Biochemist: How does an antibody grip a largely helical surface where acidic and other polar side chains surround exposed aromatic rings? That is the problem posed by the THUMP domain of ribosomal RNA large subunit methyltransferase K/L from Desulfotalea psychrophila.

The target sequence is: TGYRACLWSRFSSRILLKLSQFEVNSEDDLYQNSFTYDWHQHMSWKTTFAIDCTLSADATVGHSQFAALRIKDGIVDRFKEDGDERPSVKTTQPDVRFHIHVSGNEGTLYLDL

The starting Fv is: VH: QVQLVQSGAEVKKPGSSVKVSCKASGGSSSSLVISWVRQAPGQGLEWMGWIKLRKGKKNYAQKFQGRVIITADESSNTAYMELNSLKSEDTAVYYCAKVEPWPSYDGKEVFATGLDIWGQGTMVTVSS VL: DIVLTQTPLSLPVSLGDQASISCRSSQSLVNSDGKNLLHWYLQKPGQSPKLLIYKASNRASGVPDRFSGSGSGTDFTLKISRVEAEDLGVYFCSQSLQGYTFTFGAGTKLELK

Co-folded model of the target and the binder:
């Protein structure tokens, strides 16, 4: 994997750890790449989570809330495919927070530390 | 990255059974789907079945129904393939391999996109 | 049952040649999203198979760009633009249209003249 700290320094004092990078030509790609990612590395079905999303002006997807929803759908469906129950989204004080950024056709998934 | 390490070569008599192990290590390996594939000397590849390491859901190729038992031990991230009533034509290298799942856009179906990581293979020789 | 037929079964080449291997399926391999669930593997002597191409045209990680896959529906082709010594071995096509089940073609042996 390419796990390494990435500084999103212009807009945040938080540290984002890059988890994955993939091609995004539609919101379907966000869903499929989320599903395929091994979320068990970071959480169990008992872990609450939240997804933040930012989009550059040239992003191939147009709505950050929909993009975040597609990532969330992928997480939930992956746990179900693995035989687990659904993990819960918690927007306030989640156990783990992820961030998806899309620039052009490139999506980058981060863990918010 | 996930690695698959299989148990060592075995020599068996006809009528006996063999149990081959496949241990997954590296990365988050508890959610893996493991497929078993065999290859007789000088022959092609023959799919035998798959198992999910977590909770043990499985499926067998029709040819092997009734003779193969595929199991998993979630705590050790190990899959097992047991083949019973061995015959000389069961002489083969037995491989385990990781299945890479891929969902349909609407999430209603899940497909494999290939076998991306393979174990080293286990030679099983059946001779009298 | 889906049957995969590879041609040729043996393909003698000189180093530097282009090579082309065909895989024909008894049924369409297109899934509900329009993707072709046909994959290619190389097995070098004494080694486990290694995934080269997945979903007809996508190169697996670390596979050189001289390998390309094409085709759709029932007819698929693997091409090697310039054969190198490390490319020798047996090539298998495989399909996974039905869940996590697989079938394999009989193989094509790429060997020196």
């Amino acid at each position: 994997t390419g796990y390494r700290a990435c500084l999103w320094s212009r807009f945040s004092s938080r540290i984002l750890l890059k988890l994955s990078q993939f091609e995004v030509n539609s919101e379907d790609d966000l869903y499929q790449n989320s599903f395929t990612y091994d979320w068990h590395q970071h959480m169990s079905w008992k872990t609450t989570f939240a997804i933040d999303c930012t989009l550059s002006a040239d992003a191939t997807v147009g709505h950050s809330q929909f993009a975040a929803l597609r990532i969330k759908d992928g997480i939930v469906d992956r746990f179900k495919e693995d035989g687990d129950e659904r993990p819960s989204v918690k927007t306030t004080q989640p156990d783990v927070r992820f961030h998806i950024h899309v620039s052009g056709n490139e999506g980058t998934l981060y863990l918010d530390l | 990255q996930v690695q698959l390490v299989q148990s060592g070569a075995e020599v068996k008599k006809p009528g006996s059974s063999v149990k081959v192990s496949c241990k997954a290590s590296g990365g988050s390996s508890s959610s893996l789907v493991i497929s078993w594939v065999r290859q007789a000397p000088g022959q092609g590849l023959e799919w035998m079945g798959w198992i999910k390491l977590r909770k043990g859901k499985k499926n067998y190729a029709q040819k092997f129904q009734g003779r193969v038992i595929i199991t998993a031990d979630e705590s050790s991230n190990t899959a097992y393939m047991e083949l019973n009533s061995l015959k000389s034509e069961d002489t083969a290298v037995y491989y385990c391999a990781k299945v890479e799942p891929w969902p349909s856009y609407d999430g209603k179906e899940v497909f494999a996109t290939g076998l991306d990581i393979w174990g080293q293979g286990t030679m099983v020789t059946v001779s009298s | 049952d889906i049957v995969l037929t590879q041609t040729p079964l043996s393909l003698p080449v000189s180093l530097g040649d282009q090579a082309s291997i065909s895989c024909r399926s008894s049924q369409s391999l297109v899934n509900s999203d329009g993707k072709n669930l046909l994959h290619w593997y190389l097995q070098k002597p004494g080694q486990s198979p290694k995934l080269l191409i997945y979903k007809a045209s996508n190169r697996a990680s670390g596979v050189p760009d001289r390998f390309s896959g094409s085709g759709s529906g029932t007819d698929f082709t693997l091409k090697i633009s310039r054969v190198e010594a490390e490319d020798l071995g047996v090539y298998f096509c495989s399909q996974s249209l039905q869940g996590y089940t697989f079938t394999f073609g009989a193989g094509t042996k790429l060997e020196l003249k």

Structural biologist: All structures and outcomes here are predicted by computation, not measured. Numbering is sequential along each chain. Antibody residues carry VH or VL, and the rest are the target's. Each round mutates the parent, the best design so far.

Biochemist: What comes of lysine in place of VL Tyr100, in CDR-L3?

Structural biologist: Predicted affinity falls sharply. The tyrosine hydrogen-bonds to Glu81, while the mutant has no reliable pose. Lysine could in principle pair with that acid, so the ring's shape and hydroxyl placement probably matter more than charge.

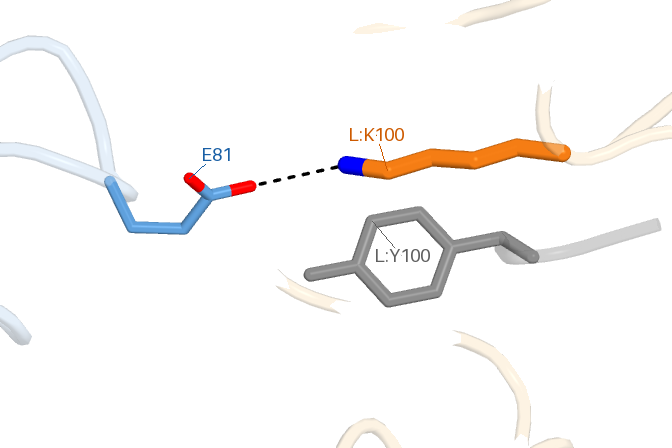
Lysine in place of VL Tyr100 near Glu81, with the old side chain gray, the new one orange and target residues blue. Throughout, dashed lines are the polar contacts of just the one model drawn; the description keeps to bonds found in a majority of the models.

Biochemist: And leucine in place of VH Pro101, in CDR-H3?

Structural biologist: It ranks lower. Both residues only graze Phe35 and Thr36, so leucine may give up proline's rigidity without earning any packing.

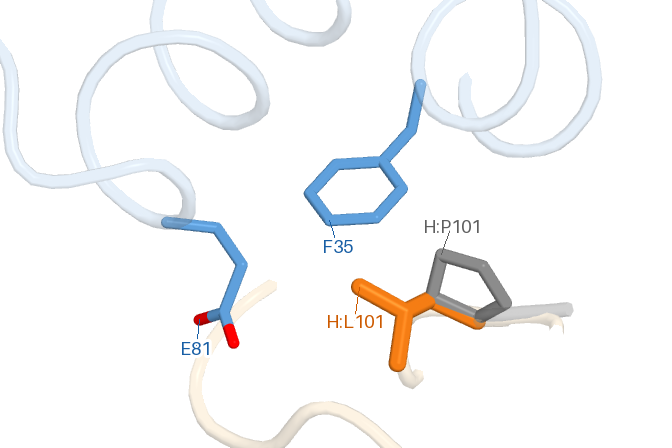
Leucine in place of VH Pro101, with Phe35 and Glu81.

Biochemist: Next door, phenylalanine in place of VH Trp102?

Structural biologist: That is predicted to be neutral. Phenylalanine still lies against Gln32, but loses tryptophan's hydrogen bond to it and the packing on Thr36. The VH Ser31 bond to Asp38 also goes. An aromatic face seems sufficient, though the parent stays.

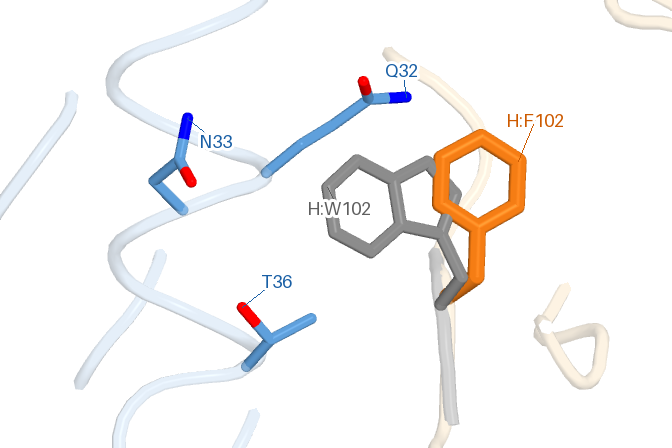
Phenylalanine in place of VH Trp102, with Gln32, Asn33 and Thr36.

Biochemist: What about phenylalanine in place of VH Pro103?

Structural biologist: We expect a much weaker binder. Proline nestles against Tyr31, Gln32 and Phe35, and its backbone hydrogen-bonds to Gln32. The mutant cannot be placed with confidence, perhaps because the ring is too bulky.

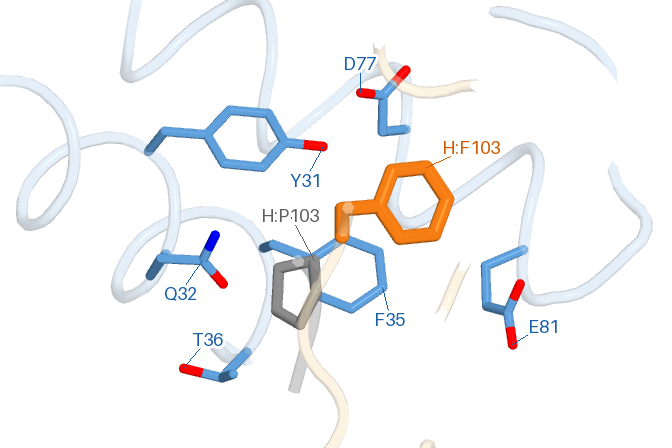
Phenylalanine in place of VH Pro103, with Tyr31, Gln32 and Phe35 among its neighbors.

Biochemist: And isoleucine in place of VH Pro103?

Structural biologist: Predicted affinity falls. Isoleucine keeps the backbone bond and the Tyr31 and Phe35 contacts, but trades packing on Gln32 for Asp77, a poor partner for a hydrocarbon. VH Trp102 also loses Thr36, suggesting a disturbed loop.

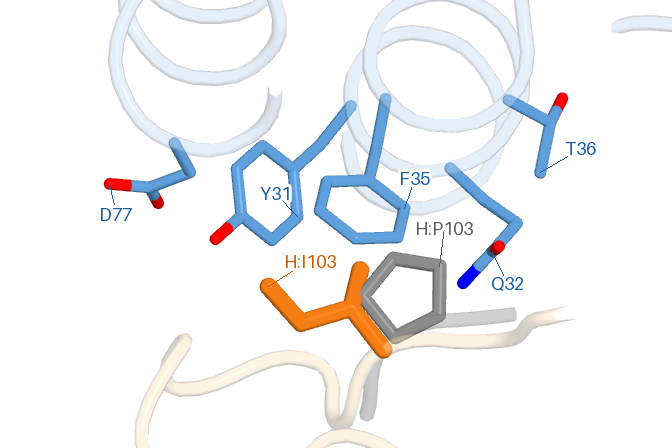
Isoleucine in place of VH Pro103, with Tyr31, Gln32, Phe35, Thr36 and Asp77.

Biochemist: How does threonine fare in place of VH Trp102?

Structural biologist: It ranks far lower. No convincing pose emerges, and so small a side chain presumably cannot replace a ring lying across Gln32 and Thr36.

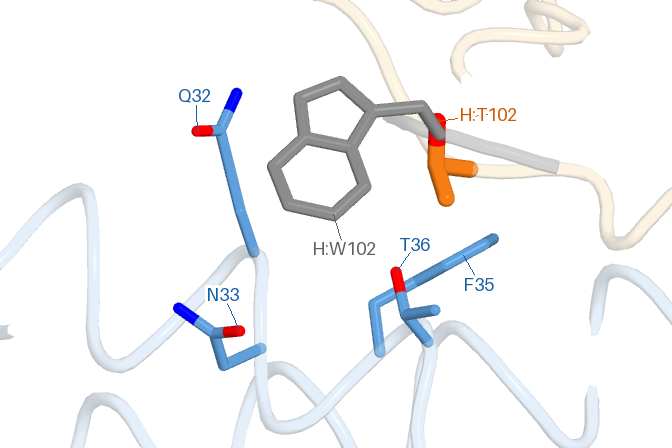
Threonine in place of VH Trp102, overlaid on the parent's pose near Gln32 and Thr36.

Biochemist: Along the same loop, lysine in place of VH Tyr105?

Structural biologist: Predicted affinity rises, and this becomes the parent. Lysine gives up tyrosine's packing on Gln32 but keeps the Asp28 contact and the backbone hydrogen bond to Arg70. Positive charge beside Asp28 plausibly helps, although no salt bridge is modelled.

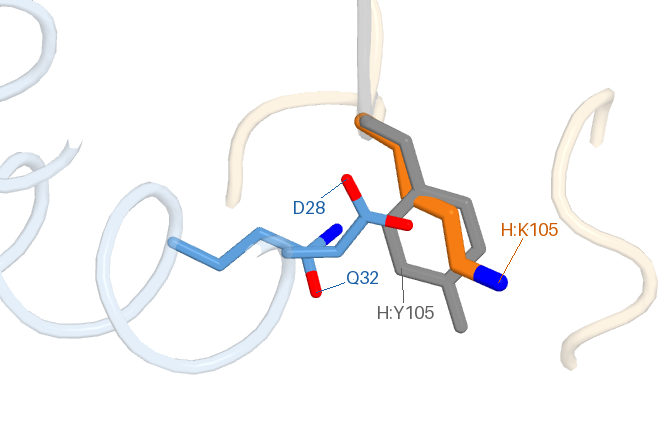
Lysine in place of VH Tyr105, with Asp28 and Gln32.

Biochemist: In CDR-H2, asparagine in place of VH Arg54?

Structural biologist: The mutation is predicted to be strongly deleterious. Arginine forms a salt bridge with Asp84 in a target loop, and the mutant's pose is uncertain. Asparagine likely lacks the charge and reach required.

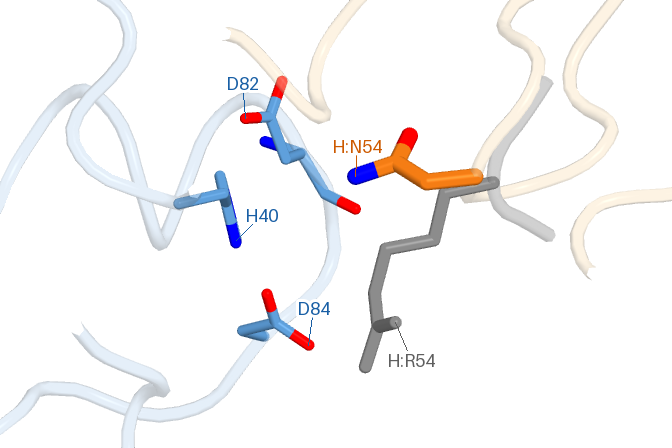
Asparagine in place of VH Arg54, overlaid on the parent's pose near His40, Asp82 and Asp84.

Biochemist: What happens with glycine in place of VH Pro103?

Structural biologist: It ranks far below the parent. The backbone bond to Gln32 survives, but the packing on Tyr31, Gln32 and Phe35 disappears. Taken with phenylalanine and isoleucine, this suggests that proline's compact, rigid ring is what fits.

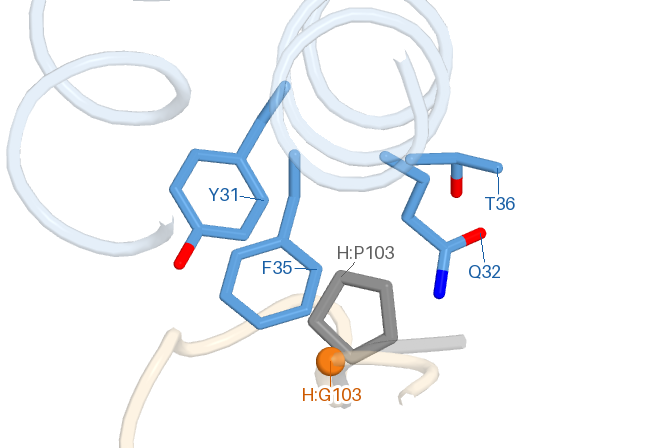
Glycine in place of VH Pro103, with Tyr31, Gln32, Phe35 and Thr36.

Biochemist: In CDR-H1, aspartate in place of VH Ser31?

Structural biologist: Predicted affinity drops steeply. Serine hydrogen-bonds to Asp38 and rests on His40, whereas the mutant finds no dependable pose. A carboxylate facing Asp38 would probably be repelled.

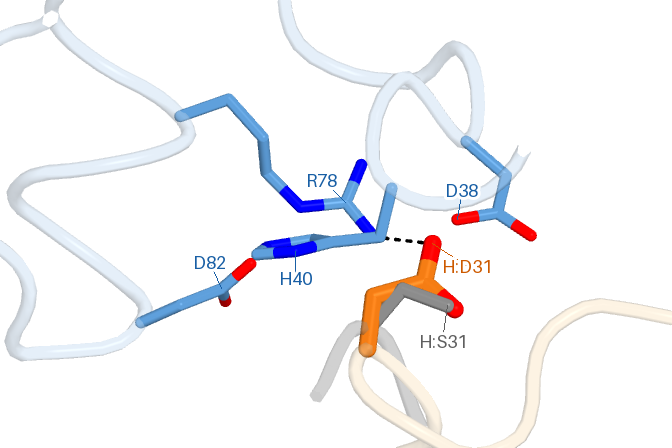
Aspartate in place of VH Ser31, with Asp38, His40, Arg78 and Asp82.

Biochemist: And phenylalanine in place of VH Pro101?

Structural biologist: This is expected to be a stronger binder, and it is carried forward. Phenylalanine packs against Phe35 and Arg78, which proline only brushes. A flat ring suits aromatic and guanidinium neighbors, perhaps supplying what leucine could not. Meanwhile VH Trp102 gains Asn33, and VH Ser28 shifts from His40 to Asp38.

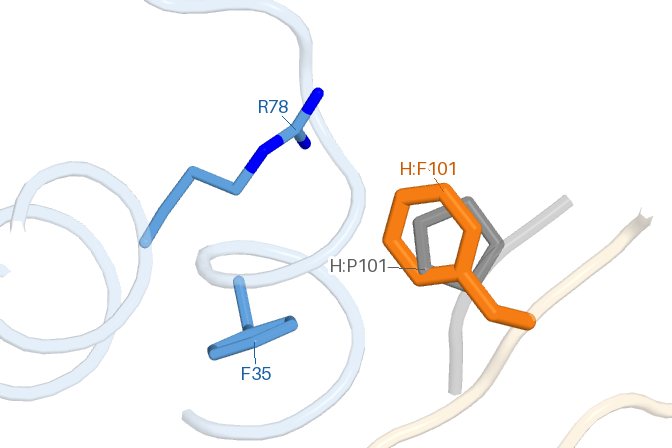
Phenylalanine in place of VH Pro101, with Phe35 and Arg78.

Biochemist: What does threonine do in place of VH Ser30, in CDR-H1?

Structural biologist: The ranking hardly moves, so serine stays. It only skims Asp38 and His40. Threonine makes a backbone hydrogen bond to Asp38, which apparently adds little.

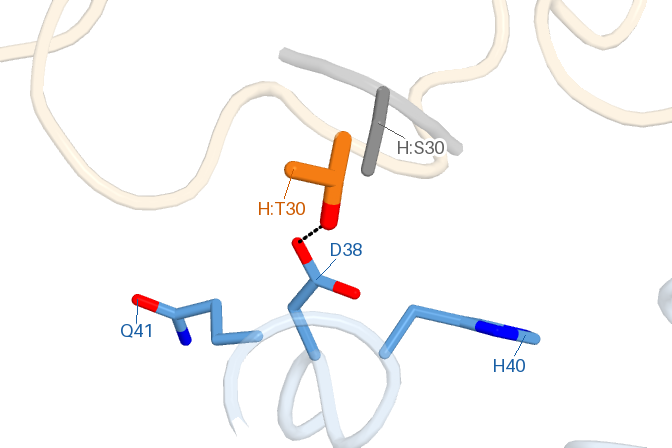
Threonine in place of VH Ser30, with Asp38, His40 and Gln41.

Biochemist: And glutamine in place of VH Trp102?

Structural biologist: A much weaker binder is predicted. Tryptophan covers Gln32, Asn33 and Thr36, while glutamine scarcely reaches Thr36. VH Ser30 gains a bond to Asp38, but VL Asp33 loses its bond to Gln32 and VH Ser28 leaves Gln41. Again, aromatic surface appears to matter.

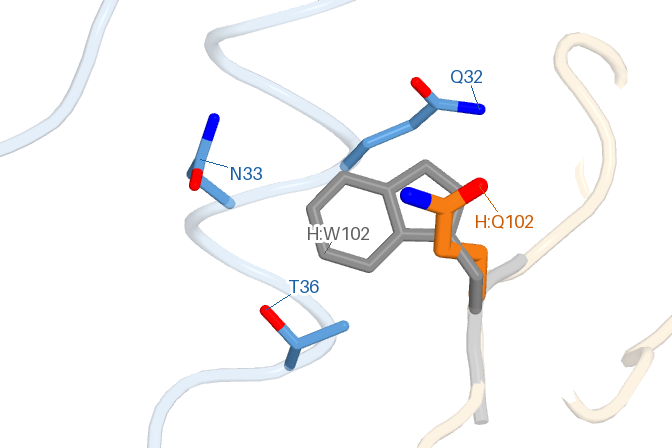
Glutamine in place of VH Trp102, with Gln32, Asn33 and Thr36.

Biochemist: What about threonine in place of VH Val33, in CDR-H1?

Structural biologist: It is predicted to be beneficial and becomes the parent. Neither residue touches the target consistently, so any effect is presumably indirect. VH Ser31 gains packing on His40, and VH Lys52 exchanges its bond to the Glu81 backbone for packing on Glu81 and a salt bridge with Asp82.

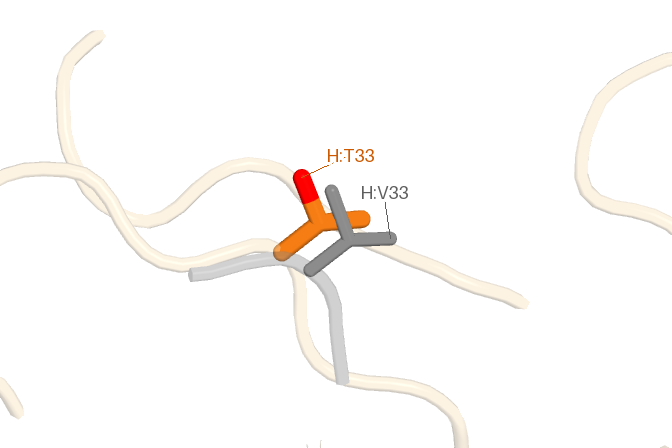
Threonine in place of VH Val33, with no target residue close enough to draw.

Biochemist: And threonine in place of VH Ser31?

Structural biologist: Predicted affinity is essentially unchanged, and the parent stands. Threonine preserves the hydrogen bonds to Asp38 and Arg78 and the His40 contact. Its added packing on Asp38 may be offset as VH Ser28 loses Gln41 and VH Lys52 loses its bridge to Asp82.

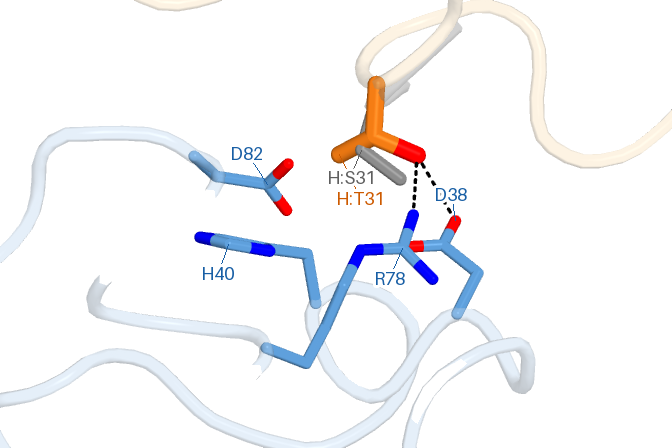
Threonine in place of VH Ser31, with Asp38, His40, Arg78 and Asp82.

Biochemist: Which design is best overall?

Structural biologist: The one combining VH Thr33, VH Phe101 and VH Lys105. It ranks far above the start, with a confidently predicted interface.

Its sequence is: VH: QVQLVQSGAEVKKPGSSVKVSCKASGGSSSSLTISWVRQAPGQGLEWMGWIKLRKGKKNYAQKFQGRVIITADESSNTAYMELNSLKSEDTAVYYCAKVEFWPSKDGKEVFATGLDIWGQGTMVTVSS VL: DIVLTQTPLSLPVSLGDQASISCRSSQSLVNSDGKNLLHWYLQKPGQSPKLLIYKASNRASGVPDRFSGSGSGTDFTLKISRVEAEDLGVYFCSQSLQGYTFTFGAGTKLELK

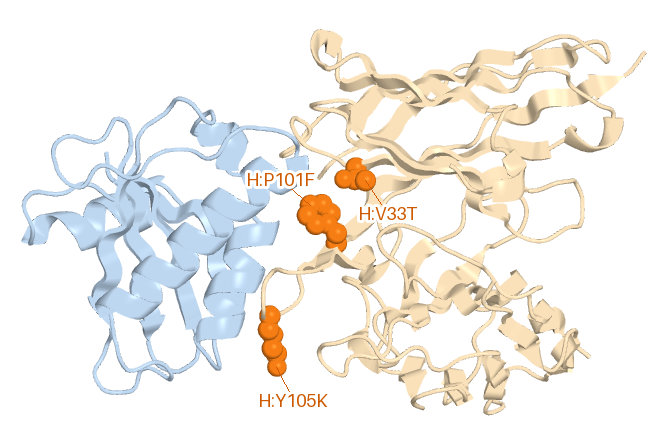
The final complex, with the target pale blue, the antibody pale orange and side chains that differ from the start as orange spheres.

Biochemist: So what does this target want from a binder?

Structural biologist: The predictions favor rings against the helical face: phenylalanine at VH 101 on Phe35 and Arg78, an aromatic at VH 102 on Gln32, and proline at VH 103 against Tyr31 and Phe35. Around those, they favor lysine at VH 105 by Asp28, arginine at VH 54 for Asp84, tyrosine at VL 100 for Glu81, and a small hydroxyl at VH 31 for Asp38 and Arg78. Threonine at VH 33 seems to help indirectly.

They disfavor leucine at VH 101, polar nonaromatic residues at VH 102, replacing VH Pro103 or VH Arg54, an acid facing Asp38, and trading VL Tyr100 for a positive charge.